# Mutating a nanobody against a bacterial type III effector

The target is a bacterial type III effector, or possibly one domain of it: MILEKVHQNKANFAAVIHYIEENYFYNPSSFVNGDQENTADQNQGSAKVFAFAKLNNFSKEDTLKLFAEHYQAVLATPEGTDHNNIRQFMEHGWEGVKFENEVLKKK

The starting nanobody, numbered sequentially rather than by an antibody scheme, is: QLQLVESGGGLVQAGGSLRLSCTASGSYGAAGWFRQGPGKEREFVAVIYVRSGSTYYVDSVKGRFTISRDNAKNTLYLQMNSLKSEDTAVYYCAAIRDRDDLEWDYWGKGTRVTVSS

Here is the predicted structure of the unmutated complex.
């Protein structure tokens, strides 16, 4: 399972996205995540992770782990402003996430 | 569209040092290094984020490798110290485009690093 590989440091974010794209058809979507507004042509790596995690009923904590090295970089920089989608999800969780369109369809 | 060209690979003895460079043809939001050892999957090594200057390293290289950028030359560096045989790999420069937060869309062709004992 991809989550187990990420937890064991056996997968990076490219591997997470590769897994998602192998198993799902992707459609771009705008989405809101806490205070972060995202157009359909920006931050779609976050869109894919959130859509995948929601379809598979991942907890907030397990969803964050899917961001792999990016999540670890955020944890190492609590005063930072990069990766705002990760930081917003850490603060607001699933209640703050809303998609305009269906991002993933299972193959 | 964005081209990444690595250089600086070579043969080095264990305990030695090597500096890799990666020149980019345009702008990006973050850049980093991955490596693929013989018979292994490509693994993350290090990332630097352009806006914040923040860096992050995989545990196996922390304290030994330093990622940095020269903005004027649009060049990414990886300073590798205290090299070990397990660091032997093809090293790839990678970048995340300006409007994306996470996806490694651009990749160099790689430069080979061989660490002999």
């Amino acid at each position: 399972m991809i989550l187990e590989k990420v937890h064991q440091n056996k997968a990076n974010f490219a591997a997470v996205i590769h897994y998602i794209e192998e198993n799902y058809f992707y459609n771009p979507s705008s989405f809101v995540n806490g205070d972060q507004e995202n157009t359909a042509d920006q931050n779609q790596g976050s869109a894919k992770v959130f859509a995948f995690a929601k379809l598979n009923n991942f907890s907030k904590e397990d969803t964050l782990k899917l961001f792999a090295e990016h999540y670890q970089a955020v944890l190492a920089t609590p005063e930072g402003t990069d990766h705002n989608n990760i930081r917003q999800f850490m603060e607001h969780g699933w209640e703050g996430v809303k998609f305009e369109n269906e991002v993933l369809k299972k193959k | 569209q964005l081209q990444l060209v690595e250089s600086g690979g070579g043969l080095v003895q264990a305990g030695g040092s090597l500096r890799l460079s990666c020149t980019a043809s345009g702008s990006y939001g973050a850049a980093g290094w991955f490596r693929q050892g013989p018979g292994k999957e490509r693994e993350f090594v290090a990332v630097i984020y352009v806006r914040s200057g923040s860096t992050y390293y995989v545990d196996s290289v922390k304290g030994r490798f330093t990622i940095s950028r020269d903005n004027a030359k649009n060049t990414l560096y990886l300073q590798m110290n205290s090299l070990k045989s397990e660091d032997t790999a093809v090293y790839y420069c990678a970048a995340i485009r300006d409007r994306d937060d996470l996806e490694w869309d651009y990749w160099g062709k790689g430069t080979r690093v061989t660490v002999s004992s």

All structures and effects on binding here are computed predictions, not measurements.

## R99W

The binder's Arg99 forms a salt bridge with the target's Asp41, and its backbone hydrogen-bonds to that of target Asn43. Would the R99W variant bind less well than the starting design, our baseline?

Yes, it is predicted to bind far less well, and it has no reliable placement on the target. Tryptophan cannot replace the charge pairing, and its rigid ring may fit poorly where a flexible chain lay.

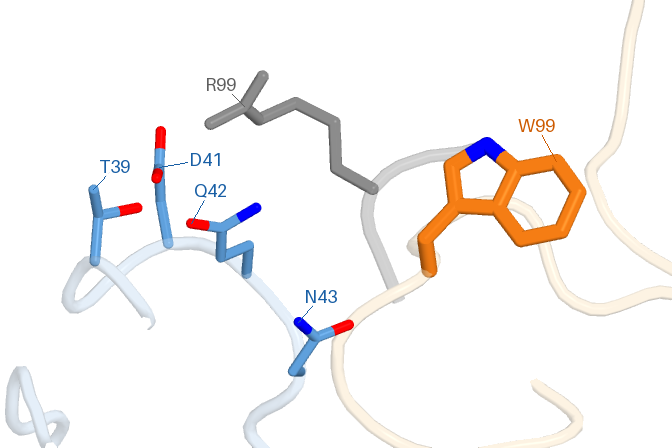
R99W laid onto the baseline pose, with the old side chain gray, the new one orange, and target residues including Asp41 and Asn43 blue. Each close-up shows one of several predicted models, with close polar atoms joined by dashes; only those that persist from model to model count as bonds in the text.

## Y56W

Binder Tyr56 rests against Gln72 and Ala73 on a target helix. Would Y56W make the binder better?

Probably not; predicted binding is worse, and the pose is uncertain. The side chain is still aromatic, but a double ring may be too broad for this patch of helix.

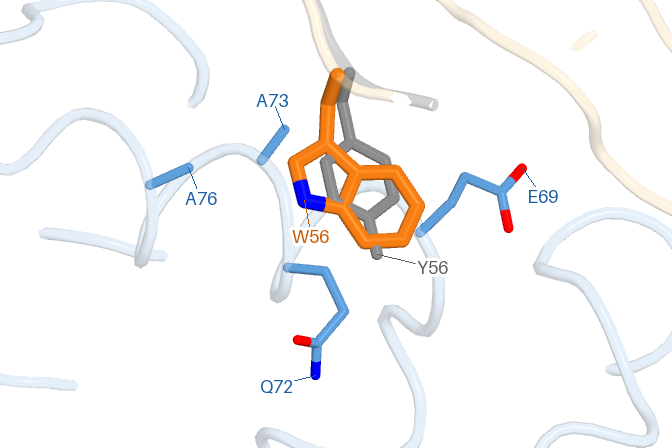
Y56W beside target Glu69, Gln72, Ala73 and Ala76.

## W104V

Binder Trp104 hydrogen-bonds to the target's Glu69 and lies against its His70. Is W104V expected to keep, gain or lose binding?

It is expected to lose a great deal, and no dependable complex emerges. Valine's short side chain has no hydrogen-bond donor, so it probably gives up both the bond and much of the packing.

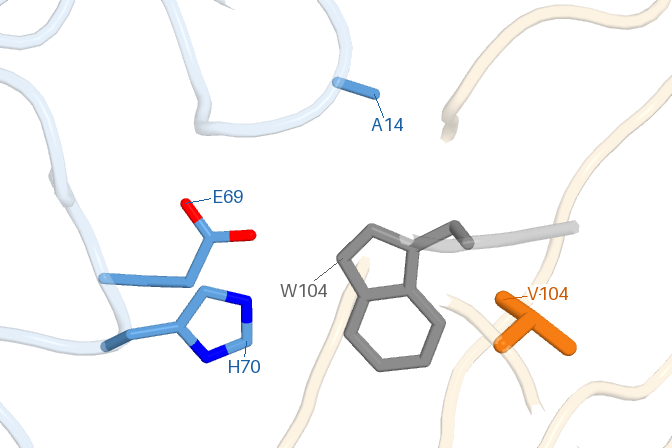
W104V with target Ala14, Glu69 and His70.

## L102S/E103F

Binder Leu102 nestles among target Phe13, Gly45, Ser46, Phe67 and His70. Its neighbor Glu103 touches target Ile17 and Gly45 and forms a salt bridge with Lys48, though it lies near the like-charged Glu21. Would L102S/E103F bind less well than the baseline?

Yes, far less well in the prediction, with no settled pose. Serine probably leaves an aromatic pocket underfilled, while phenylalanine cannot pair with lysine's charge. Either mutation, or both, could be responsible.

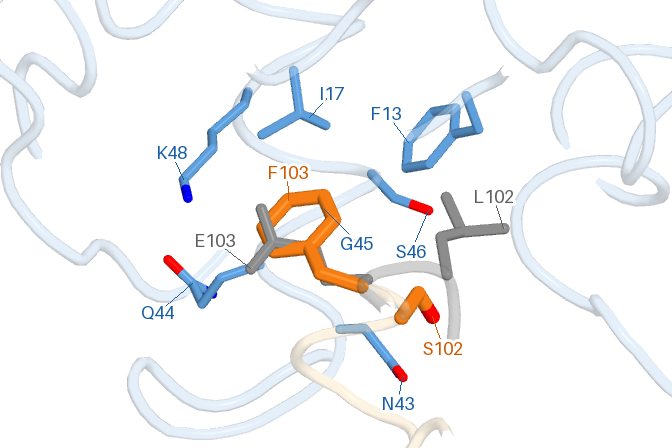
L102S/E103F laid onto the baseline pose, near target Phe13, Ile17, Ser46 and Lys48.

## D101H

Binder Asp101 hydrogen-bonds to target Ser46 and Asn85, and through its backbone to Asn43 and His83. Would D101H improve the binder?

Probably not; computed binding is worse, and the new contacts cannot be trusted. In this pose, a compact carboxylate may meet the surrounding polar groups more easily than a histidine ring can.

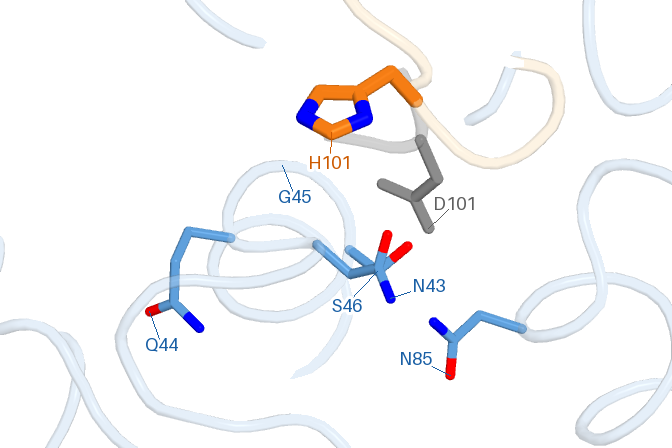
D101H among target Asn43, Ser46 and Asn85.

## D101N

Asparagine closely matches the shape of binder Asp101, the partner of target Ser46 and Asn85. Should we expect D101N to keep, gain or lose binding?

We should expect a large loss, with no clear docking position. The amide removes the charge and turns an acceptor oxygen into a donor group, which suggests that shape alone cannot sustain this particular hydrogen-bond network.

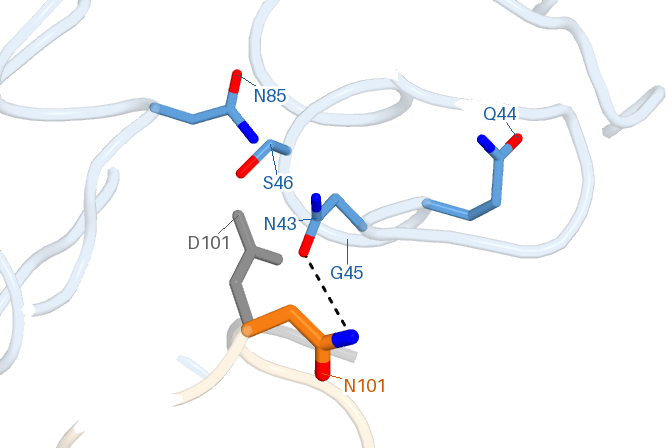
D101N with target Asn43, Gly45, Ser46 and Asn85.

## R99S/L102M

Binder Arg99 pairs with target Asp41, while binder Leu102 sits against the rings of target Phe13, Phe67 and His70. Would R99S/L102M weaken binding relative to the baseline?

Yes, predicted binding falls sharply, and the placement is unresolved. Serine cannot form the salt bridge, and methionine may fit less snugly than branched leucine, but their effects cannot be separated.

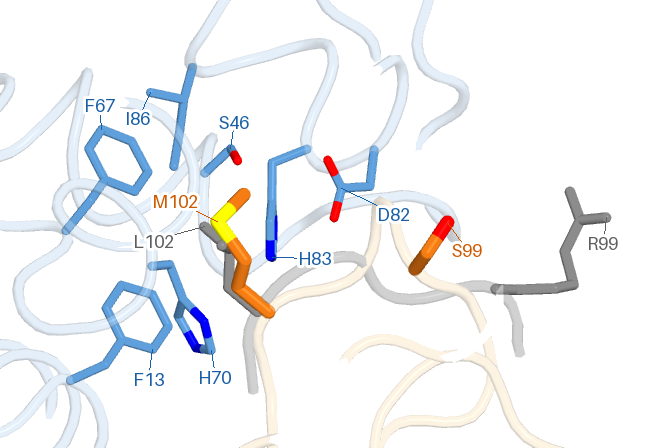
R99S/L102M with target Phe13, Phe67, His70 and His83.

## R99L/D100Y

Next to Arg99 and its bridge to target Asp41, binder Asp100 only grazes target Asn43, Gln44 and Gly45. Would R99L/D100Y make a better binder?

Probably not; it is predicted to be far worse and finds no convincing pose. Two charged side chains become more hydrophobic ones, plausibly a poor match for this polar stretch of the target.

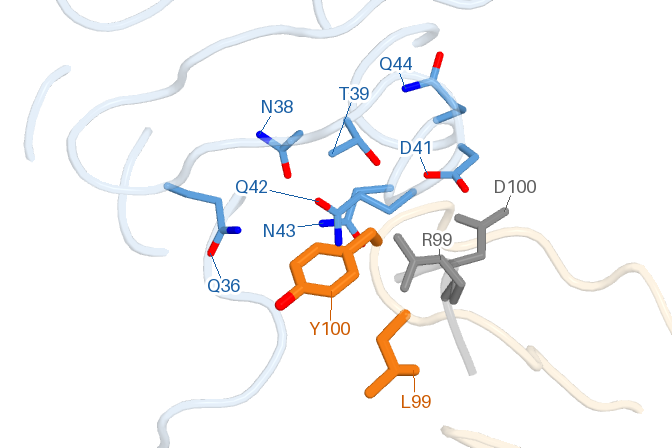
R99L/D100Y laid onto the baseline pose, near target Asp41, Asn43 and Gln44.

## Y56S/E103W

Binder Tyr56 covers target Gln72 and Ala73, and binder Glu103 pairs with target Lys48. Is Y56S/E103W likely to keep, gain or lose binding?

A heavy loss is predicted, without a trustworthy structure to explain it. Serine may be too small to cover the helix, and tryptophan may crowd the space near Lys48 while forfeiting the salt bridge.

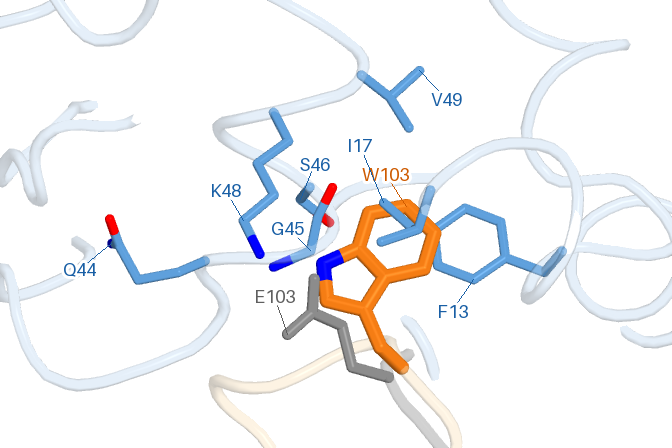
E103W laid onto the baseline pose, beside target Ile17, Gly45 and Lys48.

## Y49Q

Binder Tyr49 hydrogen-bonds to target His70 and His83 and presses against Ala73, Asp82 and His83. Would Y49Q bind less well than the baseline?

Yes, modelled binding is far poorer, and the binder's position is in doubt. Glutamine can make hydrogen bonds, but it probably cannot reproduce the reach and flat packing surface of tyrosine.

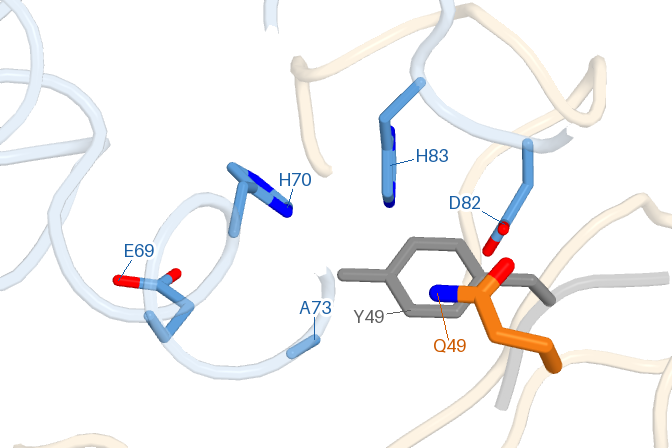
Y49Q among target His70, Ala73, Asp82 and His83.

## Y56F/D100R

The ring of binder Tyr56 meets target Gln72 and Ala73, whereas binder Asp100 just brushes the target from Asn43 to Gly45. Would Y56F/D100R help the binder?

Probably not; the prediction is far worse and leaves the pose undetermined. One mutation removes a hydroxyl, and the other reverses a charge and adds length. Although the first looks milder, this pair cannot show which does the harm.

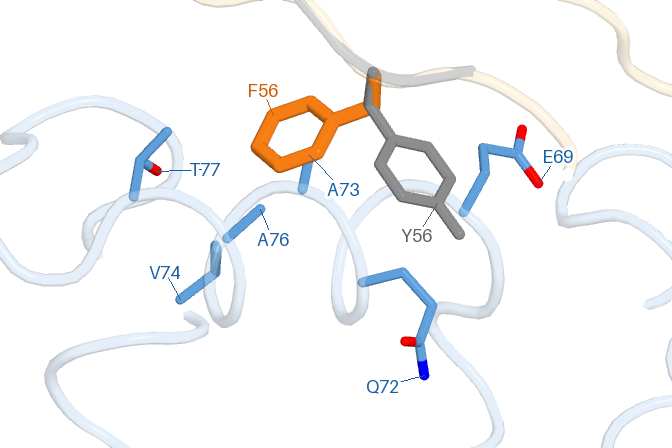
Y56F laid onto the baseline pose, with target Glu69, Gln72, Ala73 and Ala76.

## Y49F/S54T

Binder Tyr49 hydrogen-bonds to target His70 and His83, and binder Ser54 makes only glancing contact with target Thr77 and Asp82. Would you expect Y49F/S54T to keep, gain or lose binding?

It is predicted to lose a lot, and no firm arrangement appears. Phenylalanine lacks the hydroxyl for bonding to the histidines, a likely cause, though threonine's extra methyl group may also contribute.

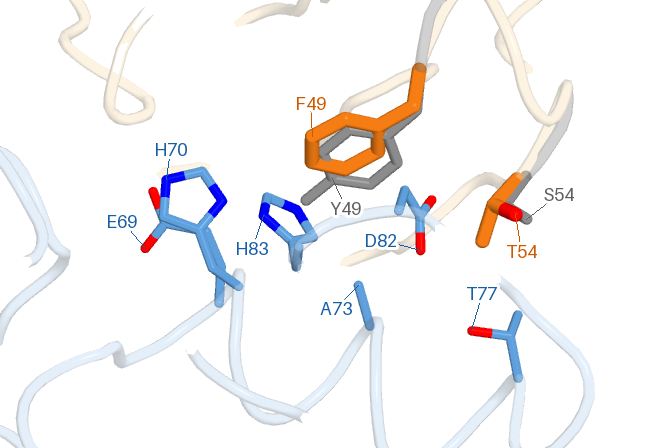
Y49F/S54T laid onto the baseline pose, near target His70, Thr77, Asp82 and His83.

## R99K/D100E

Binder Arg99 bridges to target Asp41, and binder Asp100 hardly reaches target Asn43, Gln44 and Gly45. Would R99K/D100E bind less well than the baseline?

No, it is predicted to bind better, and it becomes the baseline. Lys99 keeps the salt bridge and the backbone bond to Asn43. Glu100 hydrogen-bonds to the backbone of Asn43, Gln44 and Gly45 and leans on the first two. Its extra methylene probably brings the carboxylate within reach of that backbone.

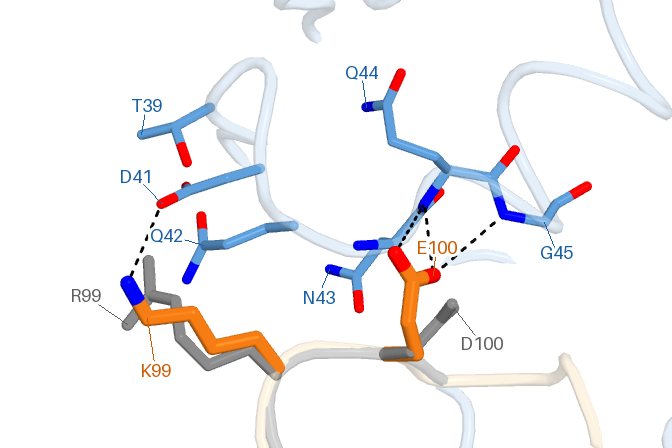
R99K/D100E with target Asp41, Asn43, Gln44 and Gly45.

## K99R

Binder Lys99 now holds the salt bridge to target Asp41 and the backbone bond to Asn43. Would K99R, with Glu100 retained, make the binder better?

Probably, yes; predicted binding improves, and this variant becomes the baseline. Arginine makes the same contacts, so they do not explain its advantage. The design now differs from the start only by D100E, which therefore accounts for the net gain so far.

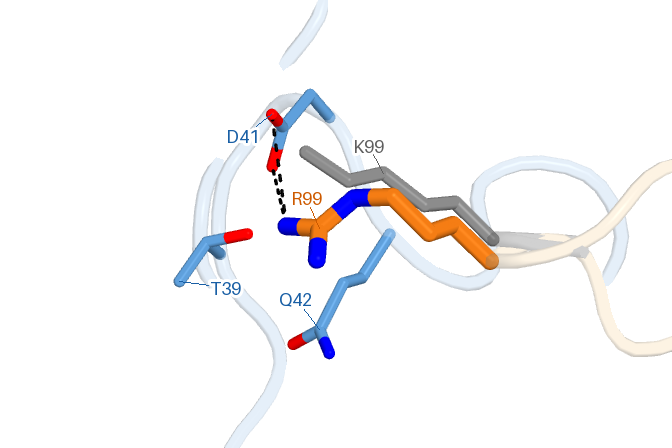
K99R beside target Thr39, Asp41 and Gln42.

## D101E

Binder Asp101 still bonds to target Ser46 and Asn85 by its side chain, and to Asn43 and His83 by its backbone. Is D101E expected to keep, gain or lose binding?

It is expected to lose much of its binding, so the baseline stands. In place of that network, Glu101 bonds only to the backbone of Asn43. Binder Tyr49 gains contacts with target His70 and Ala73 but leaves Asp82, binder Tyr56 leaves target Ala76, and the salt bridge from Arg99 breaks. The longer side chain probably fits the aspartate's site poorly and displaces its neighbors.

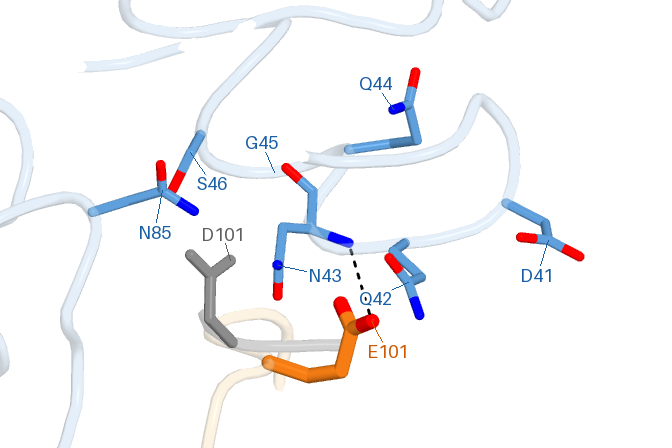
D101E with target Asp41, Asn43, Ser46 and Asn85.

## D101R/W104Y

Binder Asp101 links target Asn43, Ser46, His83 and Asn85. In this baseline, binder Trp104 hydrogen-bonds to target Glu69 and His70 and rests on the latter. Would D101R/W104Y bind less well?

No, it is predicted to bind better, and both mutations are carried forward. Arg101 only skims His83, Tyr104 keeps a bond to Glu69, and the nanobody shifts on the target. Binder Phe34 gains contact with target Ala14, binder Phe44 moves from target Glu69 to Asn12, and binder Val47 now meets Glu69. Binder Arg42 loses its backbone bond to Asn12, and binder Tyr49 parts from target Asp82. The gain may come from this new seating, and neither mutation can be credited alone.

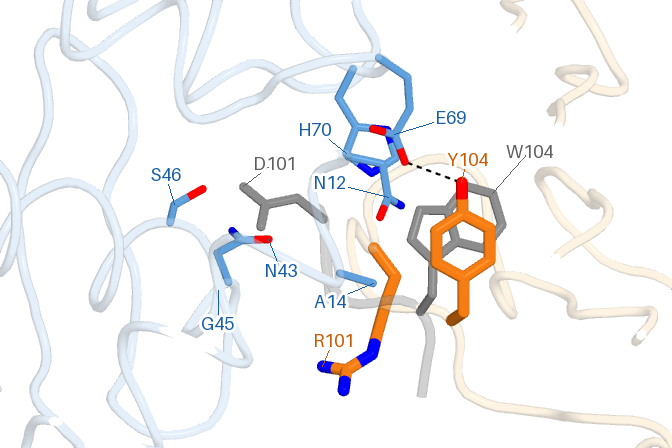
D101R/W104Y with target Asn12, Ala14, Asn43, Glu69 and His70.

## What this target wants from a binder

The highest-ranked design carries D100E/D101R/W104Y and is predicted to bind far better than the start, with a confidently modelled interface.

Its sequence is: QLQLVESGGGLVQAGGSLRLSCTASGSYGAAGWFRQGPGKEREFVAVIYVRSGSTYYVDSVKGRFTISRDNAKNTLYLQMNSLKSEDTAVYYCAAIRDRERLEYDYWGKGTRVTVSS

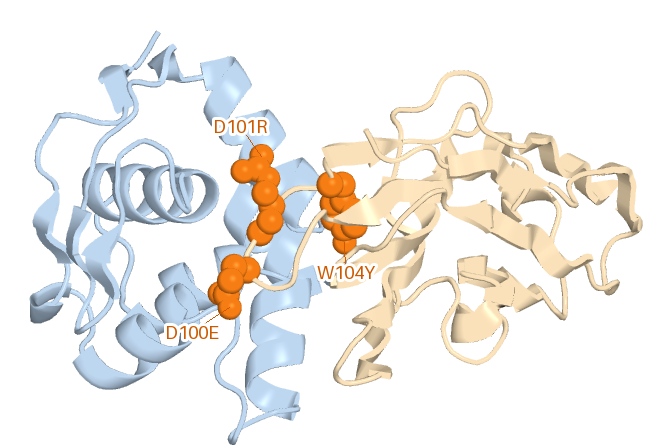
The whole final complex, with the target pale blue, the binder pale orange and the side chains that differ from the start as orange spheres.

The predictions favor a hydrophobic anchor at binder position 102, where leucine sits among target Phe13, Phe67, His70 and His83. Along the target helix from Glu69 to Ala73, they favor aromatic side chains that can also hydrogen-bond. Binder Tyr49 bonds to His70 and the Glu69 backbone, Tyr104 bonds to Glu69, and Tyr56 covers Glu69 and Gln72 while bonding to target Asn9. Binder Phe34, Phe44 and Val47 add packing, and binder Tyr57 and Asp59 also bond to Asn9.

Arginine at 99 and glutamate at 100 are favored in the original pose, where they engage target Asp41 and the backbone from Asn43 to Gly45. In the final pose, both lie against target Asp82 instead, and Glu100 bonds to the His83 backbone. Position 101 depends on context: aspartate outranks histidine, asparagine and glutamate as single mutations, while arginine does well alongside Tyr104 in the shifted pose.

The predictions disfavor glutamine at 49, tryptophan at 56 and valine at 104. Every variant with an uncharged residue at 99 also fares badly, as does every variant replacing Leu102 or placing an aromatic at 100 or 103, although most of that evidence comes from paired mutations. Binder Glu103 ends up near target Glu21 without its salt bridge, so the best side chain there remains an open question.